# Side-chain swaps in an antibody Fv modelled against an RHS repeat protein

The target was an RHS repeat protein from Chloroflexota, possibly a single domain of it.

Target sequence: MRVDVKPLTHWVIYKGYTVRFTRRSPQRTEGVLTTPEGVQVRFTYDASNRIITLPNERIRIDEYGWEVERMPYEPSNDT

Starting Fv, with VH and VL each numbered sequentially: VH: EVQLVESGGGLVKPGGSLRLSCAASGYTFTDSVIHWVRQAPGKGLEWIGYINAKVGVPHYNEKFKTRFTISVDKAKNSAYLQMNSLRAEDTAVYYCTRGSLRNLSFAYWGQGTLVTVSS VL: DIQMTQSPSSLSASVGDRVTITCRASEDIDGWLAWYQQKPGKVPKLLIYDADKLETGVPSRFSGTGSGTDYTLTISSLQPEDVATYFCQQLSVNTVTFGQGTKLEIK

All structures and binding effects were computed, and none was measured.

## 1. VL p.Trp32Phe

The first candidate, VL p.Trp32Phe, had higher predicted affinity than the starting design and was carried forward. In CDR-L1, tryptophan had rested against the target's helical Lys6 and Thr9. Phenylalanine kept both contacts and added target Val5, suggesting that a smaller aromatic ring fitted this surface more comfortably.

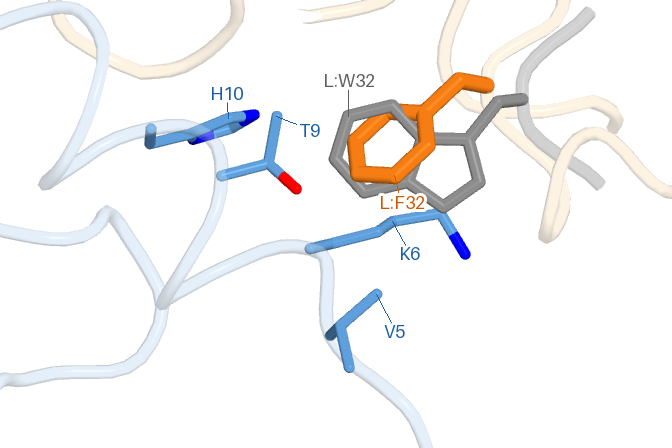
VL p.Trp32Phe beside target Val5, Lys6, Thr9 and His10, with the old side chain gray, the new one orange and target residues blue. In every panel, a dashed line is a polar contact in that particular model; the discussion ignores those that don't recur across predictions.

## 2. VH p.Asn52Thr and VL p.Asp30Arg

Together, VH p.Asn52Thr and VL p.Asp30Arg were predicted to impair binding. VH Asn52 had hydrogen-bonded to the backbone of target Ile13 and Tyr14, while VL Asp30 had formed salt bridges with target Arg2 and Arg24. The candidate could not be placed reliably, but losing the amide or setting a positive charge near two arginines could each have been costly.

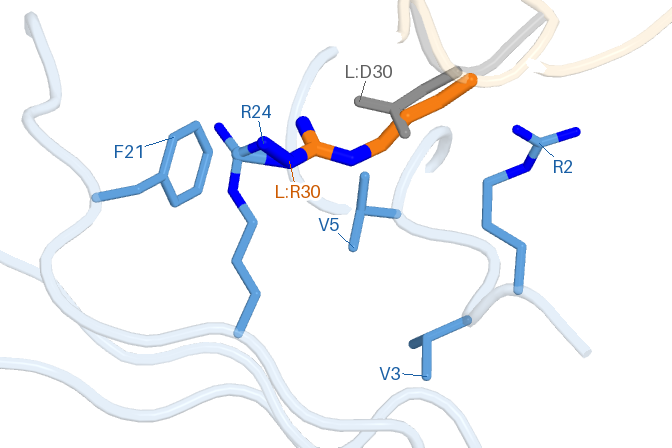
VL p.Asp30Arg with target Arg2, Val5 and Arg24.

## 3. VH p.Tyr50Ser

VH p.Tyr50Ser scored below the best design so far. The CDR-H2 tyrosine had only grazed target Ile13, and the serine variant had no dependable bound model. So marginal a contact did not explain the loss, although the ring may have supported neighbouring loops.

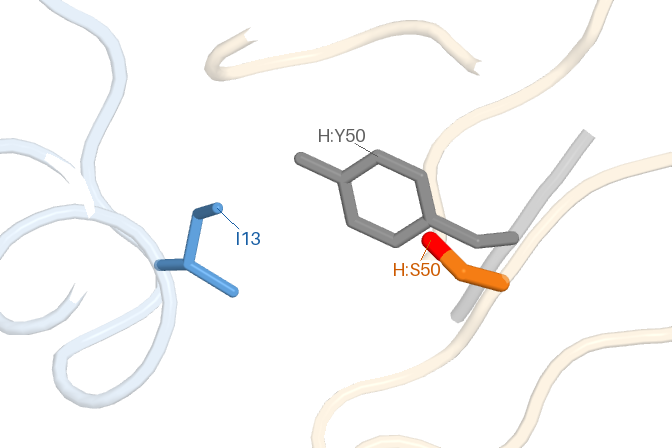
VH p.Tyr50Ser with target Ile13.

## 4. VH p.Val55Gln and p.Leu104Ala

Predicted affinity was much lower with VH p.Val55Gln and p.Leu104Ala. Val55 had lightly brushed target Lys15, Gly16 and Pro36, whereas Leu104 in CDR-H3 had lain against target His10 and Ile13. The new binding geometry was uncertain. Alanine plausibly left that helical surface uncovered, but the two swaps were not separated.

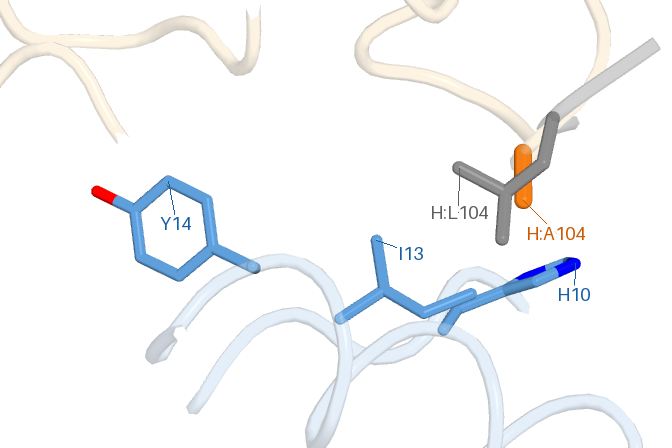
VH p.Leu104Ala with target His10, Ile13 and Tyr14.

## 5. VH p.Val57Tyr

The single swap VH p.Val57Tyr was predicted to impair binding. This CDR-H2 valine had made a nonpolar contact with Pro36 in a target loop. No trustworthy complex emerged with tyrosine, whose much larger ring may have been hard to accommodate there.

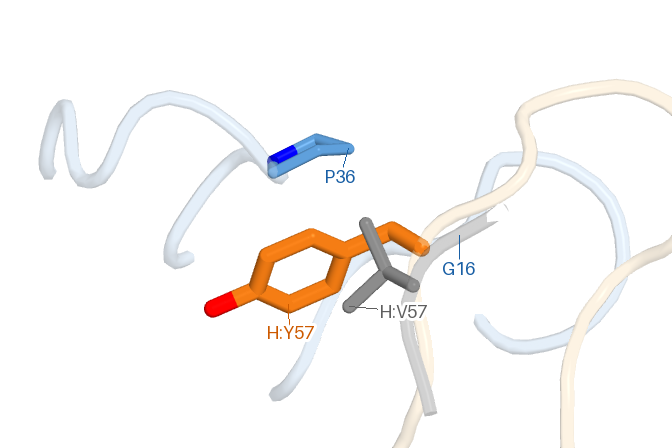
VH p.Val57Tyr with target Gly16 and Pro36.

## 6. VH p.Arg102Ser

With VH p.Arg102Ser, the candidate scored far below the best design so far. The CDR-H3 arginine had leaned on target Tyr64, and its replacement left the docking unresolved. Arginine can lay its long chain and flat, charged tip against an aromatic ring, which serine was probably too short to reach.

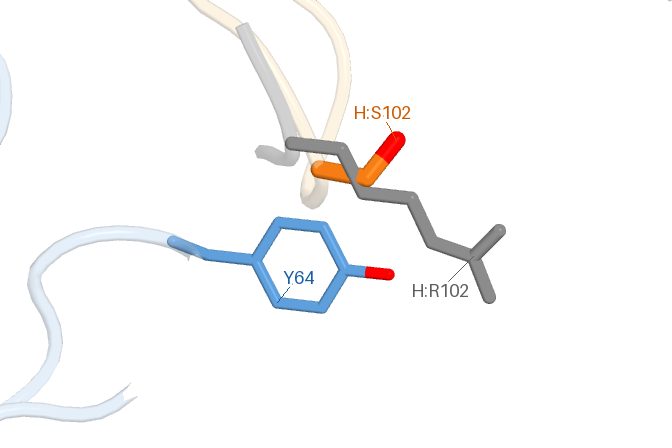
VH p.Arg102Ser with target Tyr64.

## 7. VH p.Val57Leu and p.Asn103Gln

Combining VH p.Val57Leu with p.Asn103Gln gave much lower predicted affinity. Val57 had sat against target Pro36, and Asn103 had skimmed target His10. Both swaps preserved chemical character while adding one carbon, yet no convincing arrangement was found. Space may have been limited at either site.

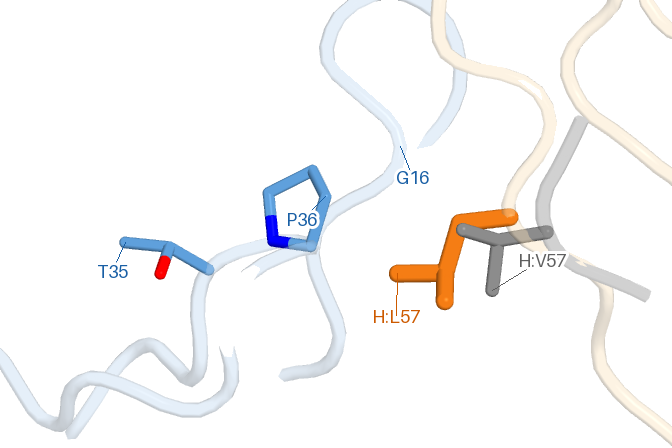
VH p.Val57Leu with target Gly16, Thr35 and Pro36.

## 8. VH p.Asn52Asp and VL p.Phe32Val

VH p.Asn52Asp with VL p.Phe32Val was predicted to impair binding severely. The model was too uncertain to show new contacts. Aspartate lacks the donor group that VH Asn52 may have offered to the backbone of target Ile13 and Tyr14. Valine, for its part, removed the VL ring covering target Val5, Lys6 and Thr9.

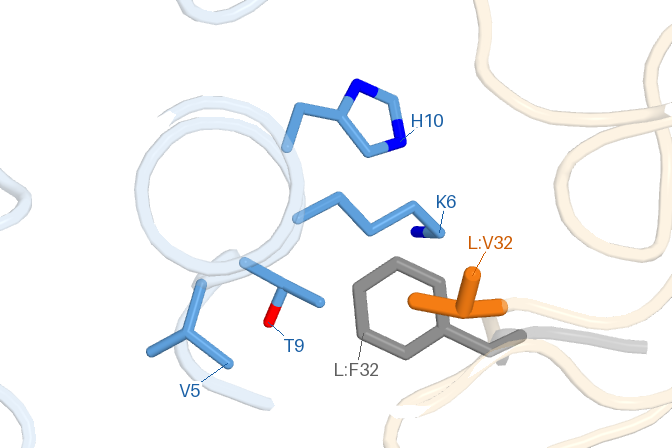
VL p.Phe32Val with target Val5, Lys6, Thr9 and His10.

## 9. VH p.Leu101Val and p.Leu104Arg

The CDR-H3 pair VH p.Leu101Val and p.Leu104Arg scored far below the best design so far. Leu101 had touched target Trp66 and made a backbone hydrogen bond to target Tyr14, while Leu104 had covered target His10 and Ile13. No reliable complex was obtained. Shortening one leucine and putting a charge in place of the other may both have weakened nonpolar packing.

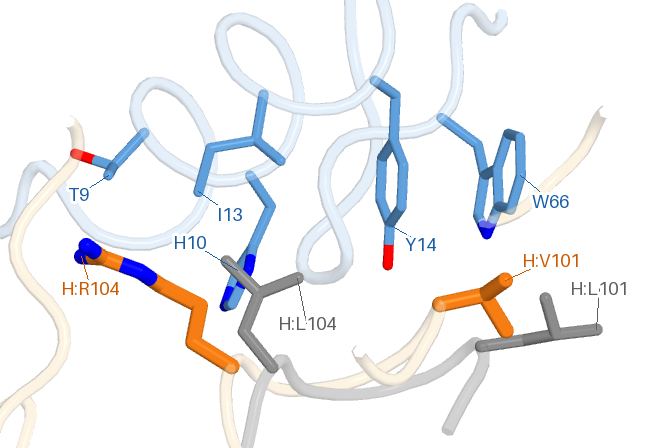
VH p.Leu101Val and p.Leu104Arg with target His10, Ile13, Tyr14 and Trp66.

## 10. VH p.Pro58Thr and VL p.Asn94Tyr

Predicted affinity was higher with VH p.Pro58Thr and VL p.Asn94Tyr, and both were carried forward. Neither residue at VH 58 touched the target consistently. In CDR-L3, Asn94 had only skirted the target strand at Thr18 and Val19, whereas tyrosine settled against Thr18.

Elsewhere, VH Asn52 lost contact with target Gly16, and VL Val93 with target Thr9 and Val12. The ring's broader surface may have compensated, although an effect of VH Thr58 on loop shape could not be excluded.

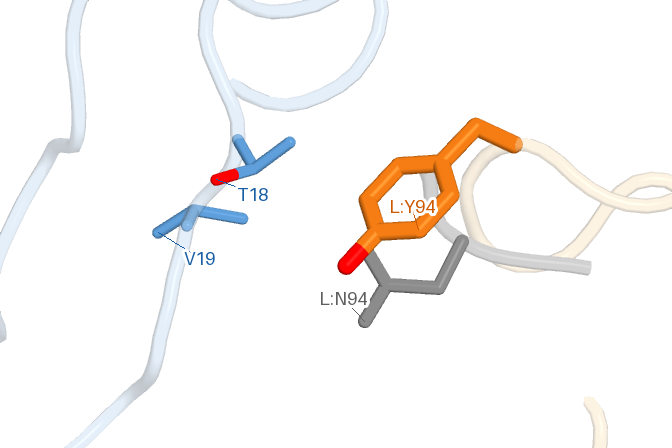
VL p.Asn94Tyr with target Thr18 and Val19.

## 11. VH p.Val55Thr and p.Leu101Val

A candidate carrying VH p.Val55Thr and p.Leu101Val scored below the best design so far. Threonine retained the contact with target Pro36. At VH 101, the backbone hydrogen bond, by now to target Trp66, survived, but valine no longer packed against that residue. Insufficient reach was a plausible cause, though the added polarity at VH 55 could also have mattered.

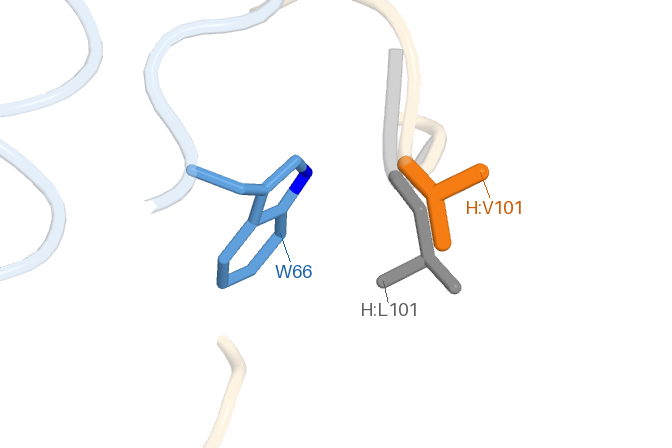
VH p.Leu101Val with target Trp66.

## 12. VL p.Phe32Asn and p.Tyr94Asn

VL p.Phe32Asn and the reversion p.Tyr94Asn were jointly predicted to impair binding. Asn32 kept target Lys6 but lost Thr9, and Asn94 gave up target Thr18 for a glancing contact with Val19. VL Asp30 gained a salt bridge to target Arg2, and VL Val93 regained target Val12, but these apparently did not make up for two missing rings.

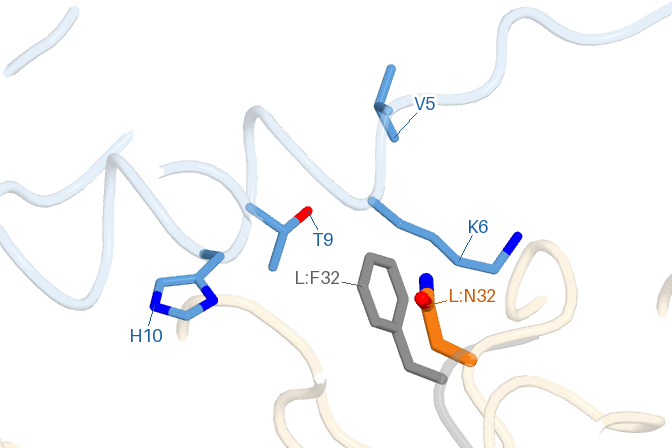
VL p.Phe32Asn with target Val5, Lys6, Thr9 and His10.

## 13. VH p.His59Phe and VL p.Ser92Ile

For VH p.His59Phe with VL p.Ser92Ile, predicted affinity was much lower. Phenylalanine made firmer contact with target Thr18 than histidine had, and isoleucine just reached target Thr9, where serine had had no stable partner. VL Tyr94 also picked up target Val12 and Ile13. These added contacts left the decline unexplained.

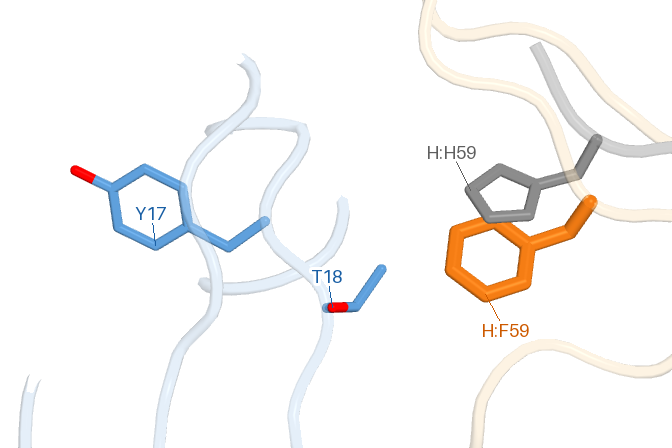
VH p.His59Phe with target Tyr17 and Thr18.

## 14. VH p.Asn103Ser

VH p.Asn103Ser left predicted affinity essentially unchanged and was not retained. Both side chains merely brushed target His10 and Tyr14, suggesting that this position tolerated a smaller polar residue. A salt bridge between VL Asp30 and target Arg2 appeared without evident benefit.

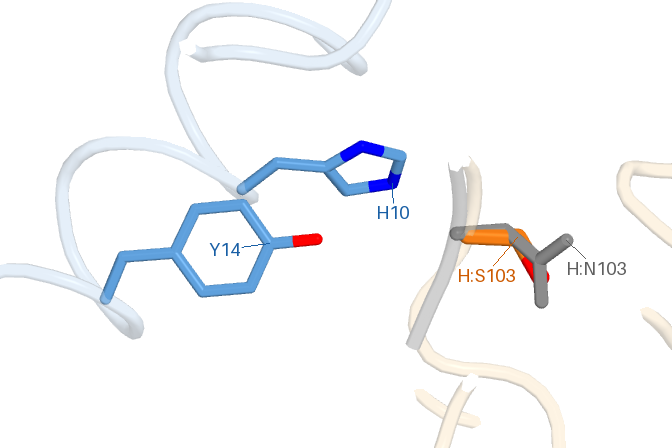
VH p.Asn103Ser with target His10 and Tyr14.

## 15. VL p.Phe32Trp

The reversion VL p.Phe32Trp scored below the best design so far. Tryptophan contacted target His10 as well as Lys6 and Thr9. Nearby in VL, Asp30 gained a salt bridge to target Arg2, Gly31 a backbone hydrogen bond to target Lys6, and Val93 a contact with target Thr9. These gains did not account for the result, which nevertheless agreed with candidate 1 in favoring phenylalanine.

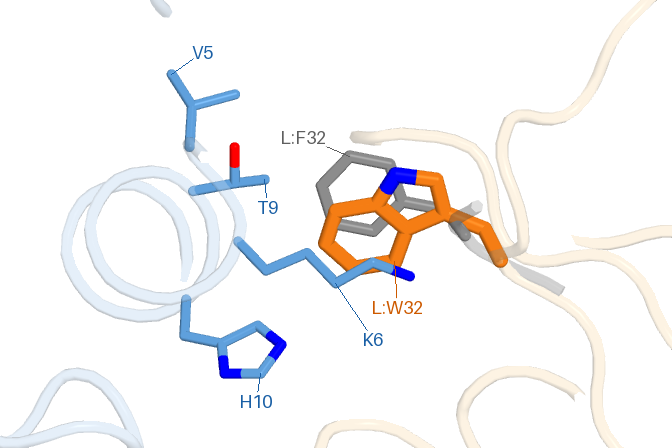
VL p.Phe32Trp with target Val5, Lys6, Thr9 and His10.

## 16. VH p.His59Gln and VL p.Gly31Val

The combination of VH p.His59Gln and VL p.Gly31Val was predicted to impair binding markedly. Glutamine, like histidine, only grazed target Thr18, while valine pressed on target Lys6 more than glycine had. The contacts offered no clear explanation. CDR-L1 may have needed glycine's backbone freedom, or VH His59 may have mattered, since both candidates replacing it fared poorly.

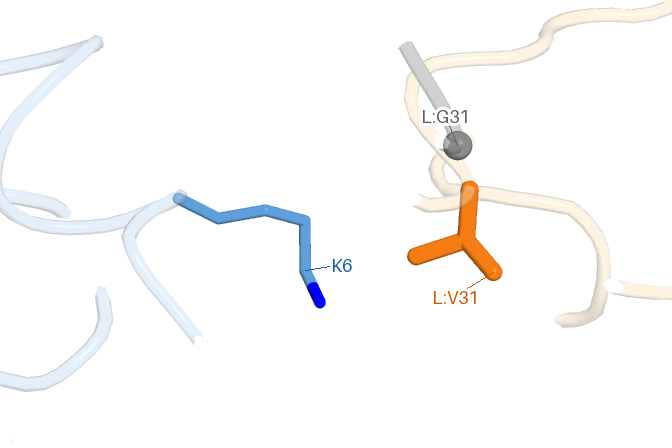
VL p.Gly31Val with target Lys6.

## 17. VH p.Val57Ala and p.Arg102Gly

Introducing VH p.Val57Ala and p.Arg102Gly gave much lower predicted affinity. The swaps cut back the side chains that had met target Pro36 and Tyr64, respectively, and the Fv could not be positioned with confidence. The result was consistent with candidate 6, where losing Arg102 alone had been very damaging, so alanine's share remained unknown.

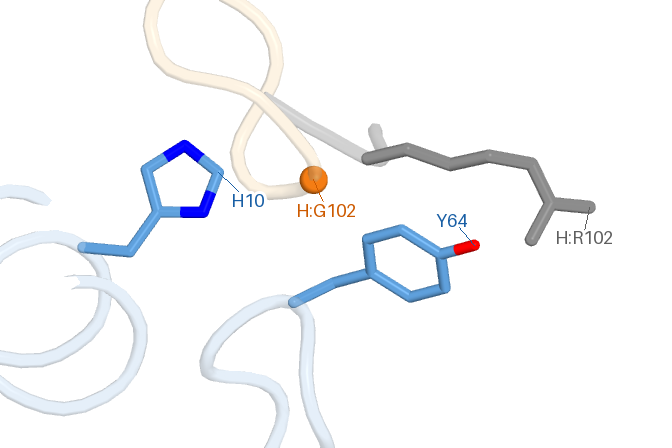
VH p.Arg102Gly with target His10 and Tyr64.

## 18. VH p.Leu101Tyr and p.Asn103His

VH p.Leu101Tyr with p.Asn103His was predicted to improve binding, and both swaps were kept. Tyrosine preserved leucine's packing and backbone hydrogen bond with target Trp66, and also reached target Tyr64. Histidine, like asparagine, stayed at the margin of target His10 and Tyr14. A ring spanning two aromatic target residues was a plausible source of the gain, but neither swap was tested alone.

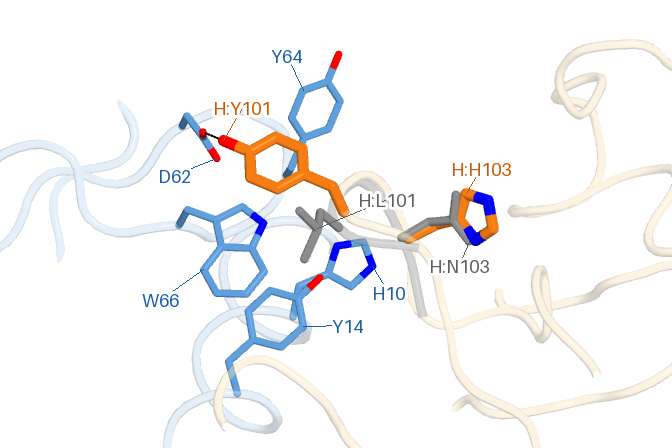
VH p.Leu101Tyr and p.Asn103His with target His10, Tyr14, Tyr64 and Trp66.

## Final design and target preferences

Candidate 18 was the best overall, with far higher predicted affinity than the starting design and a moderately confident modelled interface. It carried VH p.Pro58Thr, p.Leu101Tyr and p.Asn103His, together with VL p.Trp32Phe and p.Asn94Tyr.

Final sequence: VH: EVQLVESGGGLVKPGGSLRLSCAASGYTFTDSVIHWVRQAPGKGLEWIGYINAKVGVTHYNEKFKTRFTISVDKAKNSAYLQMNSLRAEDTAVYYCTRGSYRHLSFAYWGQGTLVTVSS VL: DIQMTQSPSSLSASVGDRVTITCRASEDIDGFLAWYQQKPGKVPKLLIYDADKLETGVPSRFSGTGSGTDYTLTISSLQPEDVATYFCQQLSVYTVTFGQGTKLEIK

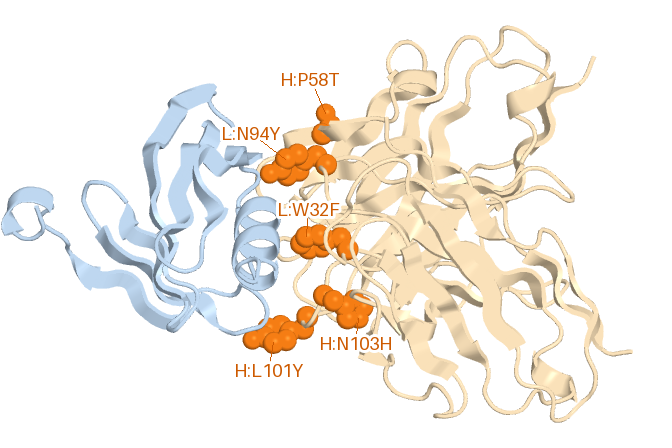
The final complex, with the target pale blue, the Fv pale orange and side chains differing from the start as orange spheres.

Along the target's helical surface, the predictions favored phenylalanine at VL 32 against Lys6 and Thr9, and leucine at VH 104 against His10, Ile13 and Tyr14. In the final model, VL Tyr94 linked that surface to the adjoining strand, contacting target Val12, Ile13 and Thr18 and hydrogen-bonding to the backbone of target Val19.

The target's Tyr64 and Trp66 appeared to suit long or flat side chains, supplied by VH Tyr101 and Arg102, with VH Asp31 also touching Trp66. Target Pro36 was met by compact, nonpolar valines at VH 55 and 57. The favored polar partners were the amide of VH Asn52 for the backbone of target Ile13 and Tyr14, and acidic residues for the basic patch: VL Asp28 and Asp30 for target Arg2, with Asp30 also reaching Arg24 and VL Asp50 lying against Lys6.

The clearest changes to avoid, each predicted to impair binding on its own, were shortening VH Arg102 or Tyr50 to serine, enlarging VH Val57 to tyrosine, and restoring tryptophan at VL 32. Paired swaps gave less direct evidence against a positive charge at VL 30 or VH 104, smaller side chains at VL 32 or VH 101 and 104, and replacing VH Asn52, VH His59 or VL Gly31. Overall, the predictions favored well-fitted aromatic rings and intact polar partners, and extra contacts alone did not ensure higher predicted affinity.